Mutating a helical minibinder against the ribonuclease VapC

The starting design is a 75-residue minibinder that lays its second and third helices against a mostly helical patch of the bacterial ribonuclease VapC. All structures and binding effects here are computed, not measured.

Target sequence: MSGFAFDTNILIDLLRGFPQARTEIERAAGRGRVWISRTVWLEIMSKGEGEGLRRAQALLSGFGIDELDEEIADRAAALRRERPGLKSPDAIILATALTRGRVLVTRNVKDFPAAMPGIRVPYTL

Starting binder: MTQEELEREIAREARRVAREVVEAGGSDGEAYKRAMSVFIDAFAEAERLGLSILRVANVYRREFREAYRRLKAAQ

The predicted pose of the binder on its target:
Amino acid sequence: MSGFAFDTNILIDLLRGFPQARTEIERAAGRGRVWISRTVWLEIMSKGEGEGLRRAQALLSGFGIDELDEEIADRAAALRRERPGLKSPDAIILATALTRGRVLVTRNVKDFPAAMPGIRVPYTL
Amino acid sequence: MTQEELEREIAREARRVAREVVEAGGSDGEAYKRAMSVFIDAFAEAERLGLSILRVANVYRREFREAYRRLKAAQ
């Protein structure tokens, strides 16, 4: 496994000041590199403006970014064919983590059950 | 505290944790955790003081990266 990739909901929790998110991100940093997909970046940066956007930009600058490429896009498309209810953003997020060998850290147990290989569900709210 | 004073403090902290990370050599996760904690705390401090969060983040990232690279090259 090559580090940890964080889903949008964990980063939103951090921005909202939830200590559980900070604890998980710090723990992950001590165990490996911390990453986000470009899709997670987009979801975070497309919300808000002014000071809120500056806070998000500053926070995200501390993460490595996994860019969407042809391999990831192909895998995301295959995931969507296999799982009709999986929306494109989530398919790309999962495909990114799978392709890069990241553990995906998320609270979205609906689309990413904790028993699924390569998934970490660190807390519930 | 002024913007410039905070930036100097954060630059020193970034260089310090970069050294700790290099010296840990991947065997001590606490140095990496501390580096992340310093990063997150820098935003909180800038916000409390009404200072530029982005400038502080850019200073931390630049200084950490430069110190890390320099210290790794010196091994």

From binder helix 2, K33, M36, S37 and I40 meet the target stretch from R22 to A29, while F39 and F43 rest around target A58, L59 and G62. Binder D41 and E47 form salt bridges with target R22 and R55, respectively. From helix 3, I53, L54 and A57 lie along target R54 to A58, and R61 hydrogen-bonds to the backbone of target S61. Each design is made from, and compared with, the best so far, which I call the reference.

According to the prediction, I40→F makes the binder far better at holding the target. The isoleucine, on helix 2, touches only target R22. The phenylalanine keeps that contact and also reaches L14, I25, E26 and L59. The ring probably fills a partly hydrophobic hollow between target helices that isoleucine cannot span. This design becomes the reference.

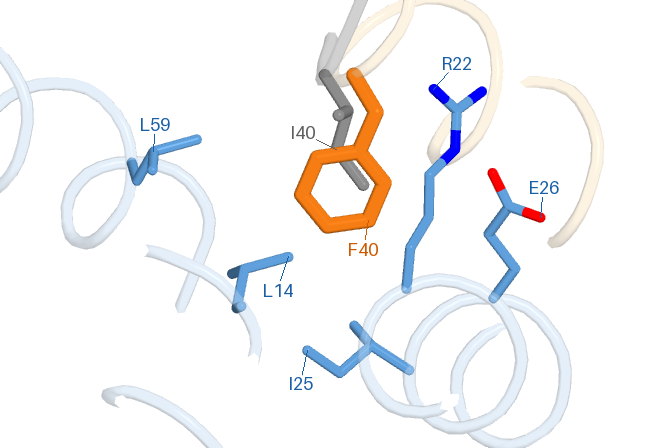
I40→F among target L14, R22, I25, E26 and L59, with the old side chain gray, the new one orange and target residues blue. The close-ups each come from a single predicted structure, whose polar contacts are dashed; the description keeps to bonds found in a majority of the models.

Taken together, F40→I/A57→F appear to disfavor predicted binding strongly. The binder no longer has a reliable placement. The first mutation removes the ring, and the second puts a bulky group where a helix 3 alanine meets target A58. Since the starting design docks with I40, crowding at 57 may well add to the damage.

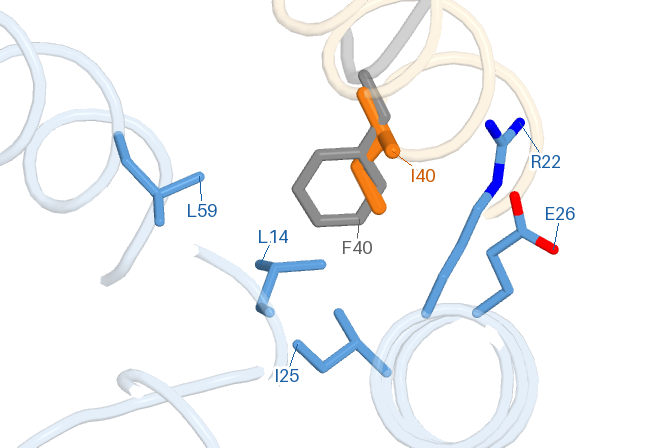
F40→I with target L14, R22, I25, E26 and L59.

Next is V56→A, and the predicted call is much reduced binding. V56, on helix 3, has no consistent contact with the target, yet the mutant cannot be placed with confidence. The contacts do not explain this, though a change in the binder's own packing is possible.

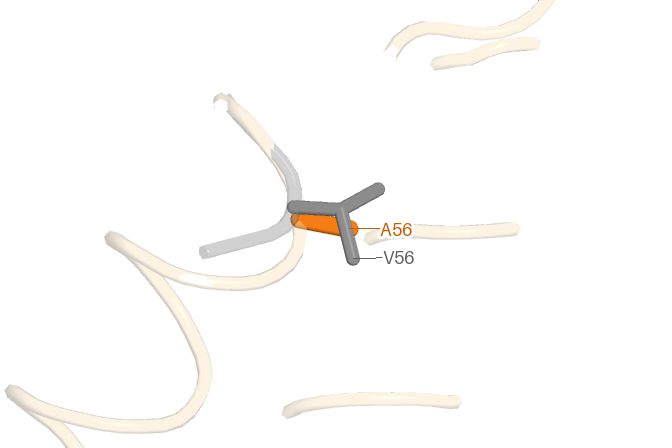
V56→A laid onto the reference pose, with no target residue near enough to draw.

The model says E47→R greatly weakens the interface. The helix 2 glutamate pairs with target R55, whereas arginine sets a positive charge beside it, presumably turning attraction into repulsion. Binder R61 also loses its hydrogen bond to target S61.

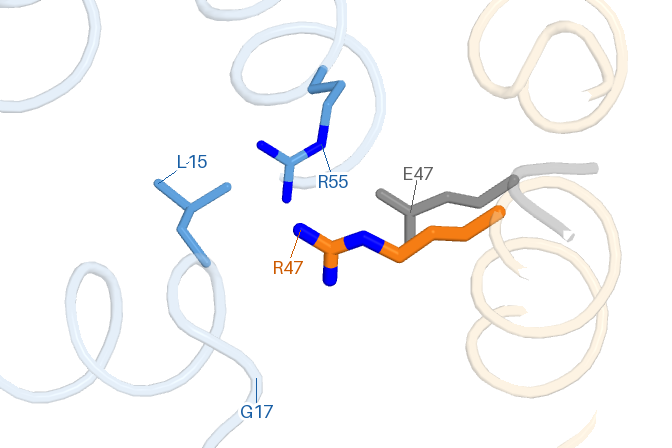
E47→R with target L15, G17 and R55.

By the prediction, R61→A leaves the binder far worse at holding the target. The arginine reaches from helix 3 to lie against target S61 and bond to its backbone. Alanine has neither the length nor a side-chain donor, and the loss of that attachment is the likely cost.

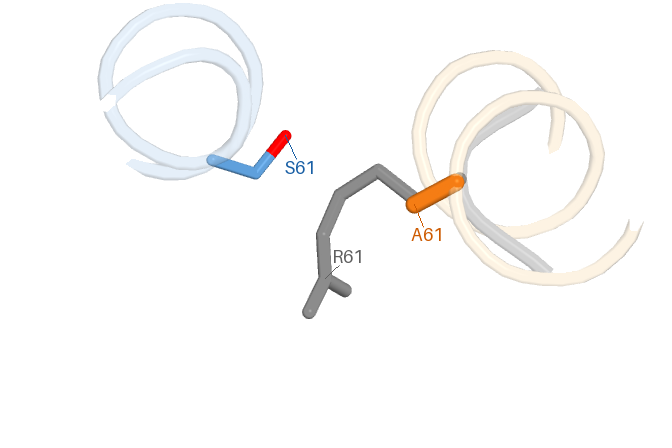
R61→A beside target S61.

On its own, F39→S appears to disfavor binding heavily in the model. In the reference, this helix 2 ring lies on target G62, and with serine no convincing docked arrangement emerges. Glycine leaves an open patch that a large nonpolar side chain can cover, and a small polar one probably cannot.

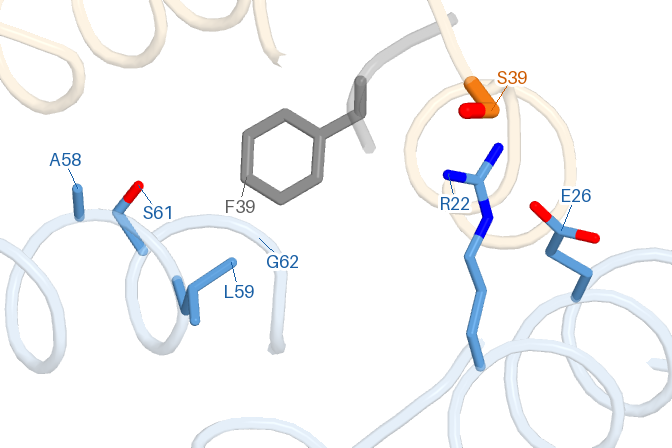
F39→S laid onto the reference pose, with target residues including A58, L59, S61 and G62.

For L54→F, the predicted call is reduced binding. The helix 3 leucine sits against target Q57 and A58, while phenylalanine only grazes those residues and R54. A larger side chain need not make more contact, and the flat, rigid ring seems a poorer match for this surface.

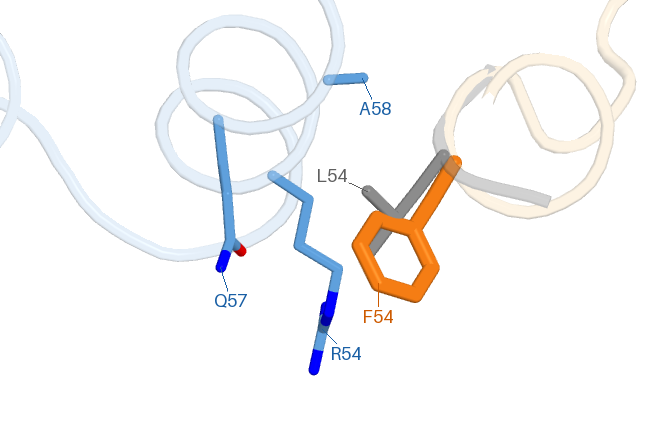
L54→F with target R54, Q57 and A58.

The model has M36→I/V56→A weakening the interface. On helix 2, isoleucine keeps the methionine's contacts with target E26 and A29 but loses I25. Position 56 still makes no lasting target contact, and binder F39 picks up target L59. The pair does not show how the loss divides. Oddly, this design docks although V56→A alone does not, so I would not call V56 indispensable.

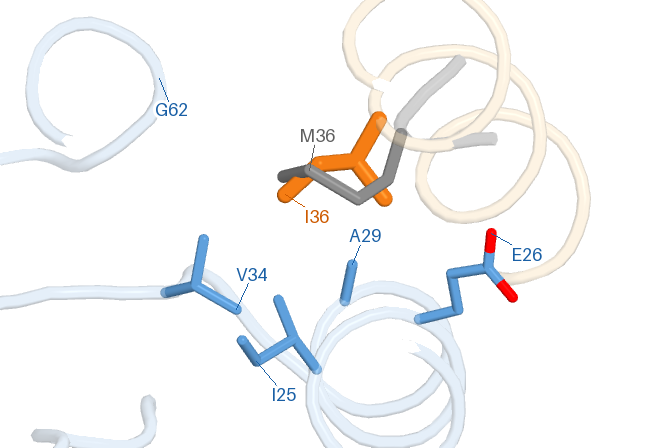
M36→I with target I25, E26, A29, V34 and G62.

According to the prediction, I53→L makes the binder worse at holding the target. Both side chains lean on target R55 from helix 3, so the contacts offer no clear reason. The two are the same size but branch differently, which may matter for the local fit.

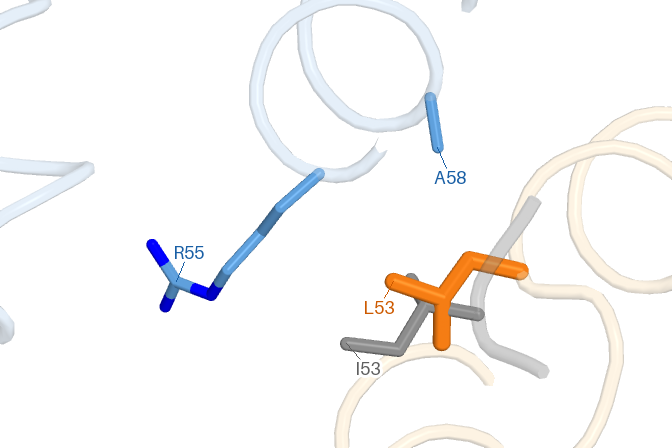
I53→L with target R55 and A58.

Taken on its own, M36→I appears to disfavor computed binding. The contact with target I25 again disappears, and a new one between binder Y32 and target R33 does not make up the difference. This mutation therefore has a cost even with V56 in place. Methionine's long, flexible chain likely reaches farther into the site than the branched isoleucine.

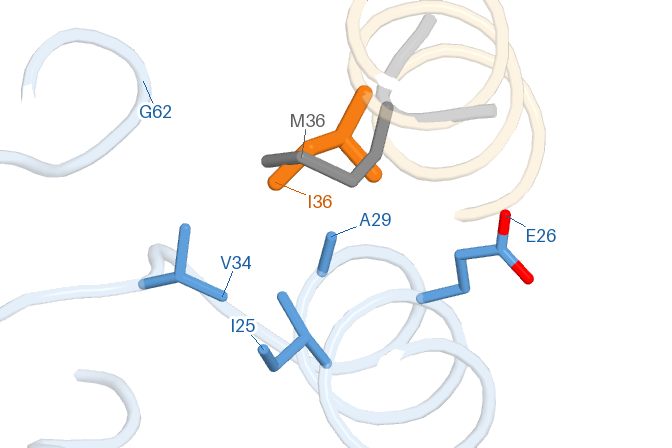
M36→I beside target I25, E26, A29, V34 and G62.

With E47→S, the predicted call is sharply reduced binding. Serine is short and neutral, and the salt bridge to target R55 goes with nothing to replace it. No like charge is introduced this time, which suggests that the attraction itself is valuable.

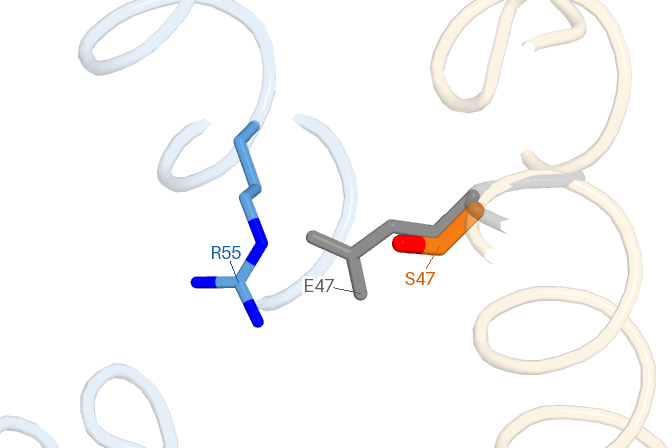
E47→S beside target R55.

The model says F39→V severely weakens the interface. Without the ring on target G62, the binder again finds no dependable position. Valine is nonpolar yet fares as poorly as serine, so position 39 seems to need reach as well as hydrophobicity.

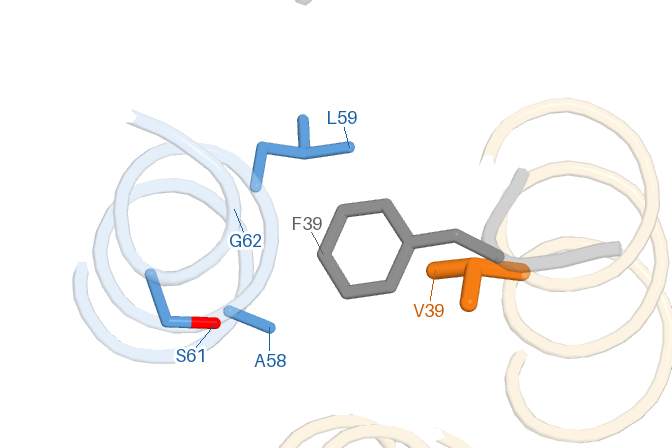
F39→V with target A58, L59, S61 and G62.

The prediction for F39→M/I53→A is a binder worse at holding the target. Methionine still covers target G62, consistent with a need for length there. Alanine at 53 gives up target R55 and only brushes A58. Binder S37 also switches its hydrogen bond from target E26 to R22, and binder R61 loses its bond to target S61. Neither mutation can be blamed separately.

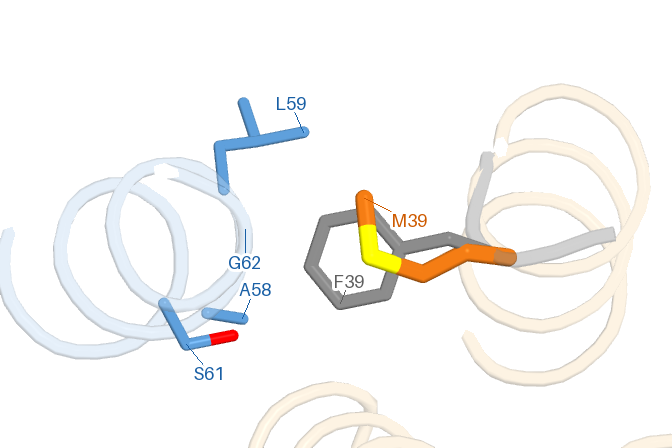
F39→M with target A58, L59, S61 and G62.

By itself, F40→V appears strongly unfavorable for predicted binding. The complex is too uncertain to read new contacts from. Valine is smaller even than the original isoleucine, and presumably cannot bridge target L14, I25 and L59 as the ring does.

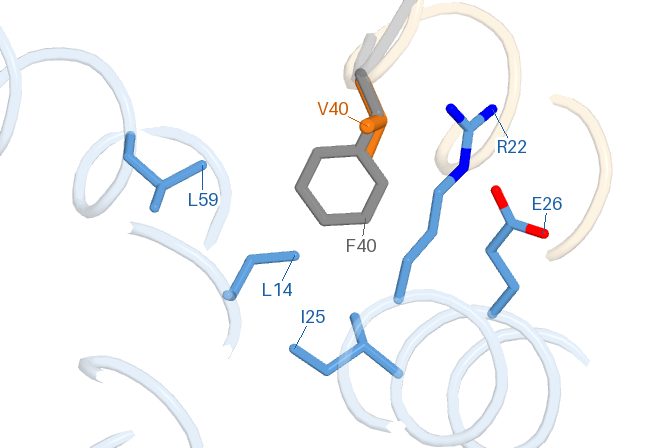
F40→V with target L14, R22, I25, E26 and L59.

Turning to F40→D, the predicted call is far weaker binding, again without a trustworthy placement. Aspartate could in principle pair with target R22, but it would also put a charge near E26 and among the nonpolar L14, I25 and L59, leaving much of the ring's space empty. The reference still carries only I40→F.

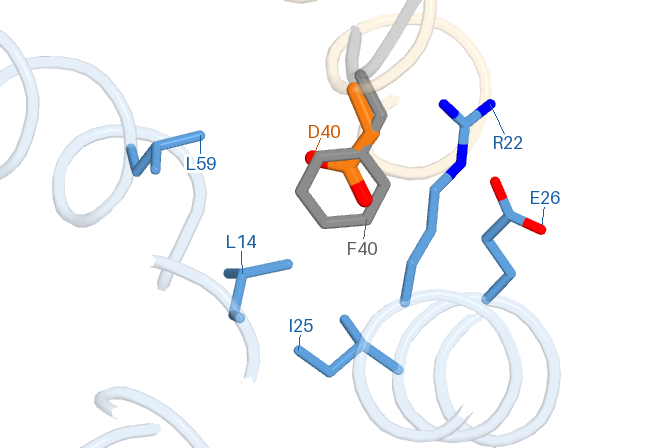
F40→D laid onto the reference pose, with target L14, R22, I25, E26 and L59.

The model says A57→V strengthens the interface. Like alanine, the helix 3 valine touches target A58, and binder F39 now also reaches target L59. A little extra nonpolar bulk may tighten the fit, where the earlier phenylalanine may have been too much. The reference becomes I40→F/A57→V.

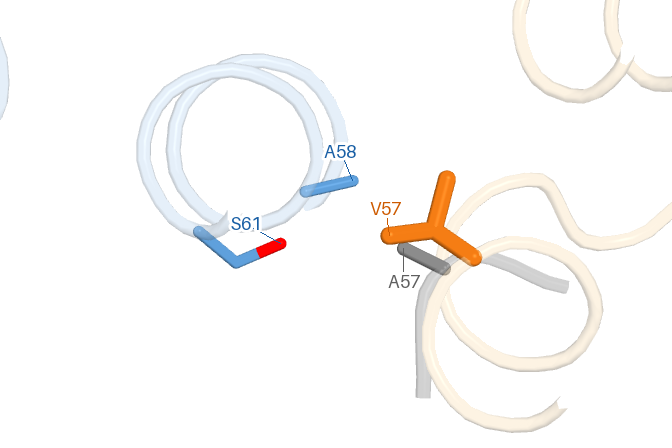
A57→V with target A58 and S61.

According to the prediction, Y32→R/Y60→A makes the binder better at holding the target. Y32, on helix 2, only skims target A29 and G30. Arginine hydrogen-bonds to the backbone of target A29 and rests against A29 and G32, near the end of a helix, where carbonyls tend to be available to a donor. Position 60, on helix 3, has no steady target contact in either form. Some packing is lost, namely binder L54 on target Q57, V57 on A58 and R61 on S61. The new hydrogen bond is a plausible contributor, but neither mutation is tested alone. Both join the reference.

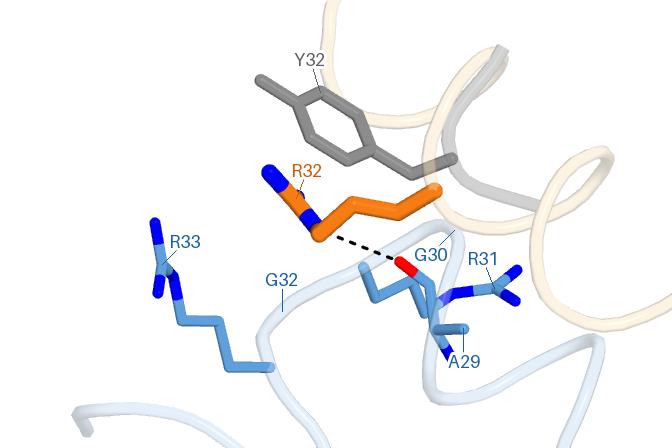
Y32→R with target A29, G30, R31, G32 and R33.

As a pair, G29→K/E47→V appear to disfavor modelled binding strongly. Both are on helix 2. Lysine settles against target G30, which the glycine scarcely reaches, but binder R32 loses its packing on target A29 and G32. Valine still touches target R55 without the salt bridge. The other mutations at 47 make that lost bridge the main suspect, though the lysine may contribute.

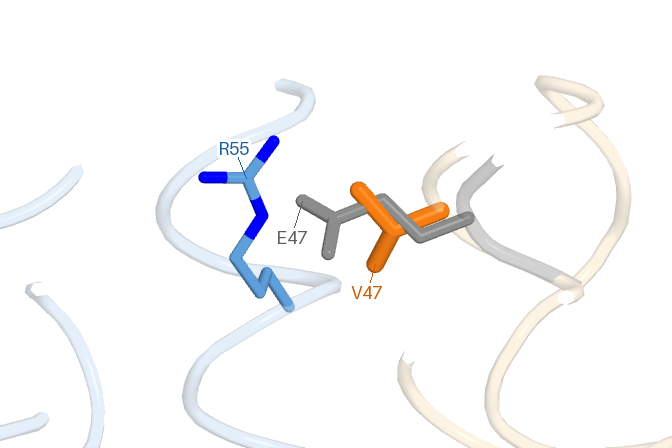
E47→V beside target R55.

For S52→D, the predicted call is essentially no change in binding. Neither side chain at this binder loop position makes steady contact with the target, so the added charge seems to find no partner. The reference keeps serine.

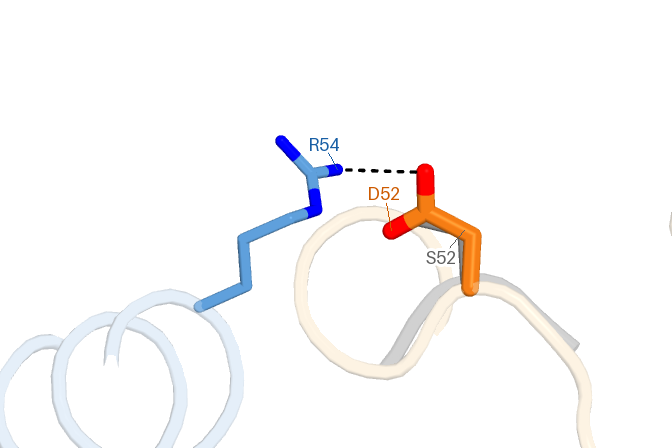
S52→D near target R54.

The best design overall is Y32→R/I40→F/A57→V/Y60→A. It is predicted to bind far better than the start, and its interface is modelled with confidence.

Final binder: MTQEELEREIAREARRVAREVVEAGGSDGEARKRAMSVFFDAFAEAERLGLSILRVVNVARREFREAYRRLKAAQ

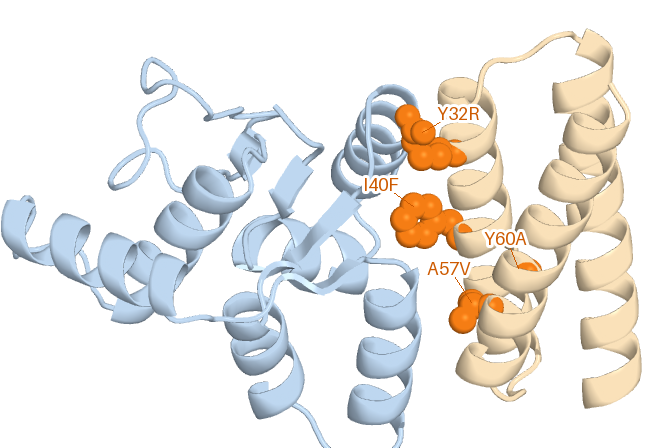
The final complex, with the target pale blue, the binder pale orange and side chains that differ from the start as orange spheres.

For this face of VapC, the predictions favor a nonpolar center on binder helix 2. That means a phenylalanine at 40 reaching target L14, I25 and L59, a large hydrophobic side chain at 39 over target G62, and a long, flexible one at 36 reaching target I25. Around that center they favor an acid at 47 for target R55 and an arginine at 61 for the backbone of target S61. An arginine at 32, bonded to the backbone of target A29, is supported only in combination with Y60→A. On helix 3, they prefer medium aliphatic residues, with isoleucine at 53, leucine at 54 and valine at 57. Binder K33, S37, D41 and F43 also sit in the interface, but their importance is untested.

The predictions argue against short or acidic side chains at 40, small ones at 39, neutral or positive ones at 47, isoleucine at 36, phenylalanine at 54 and probably 57, and alanine at 61. They also favor keeping valine at 56, even though it makes no steady contact with the target.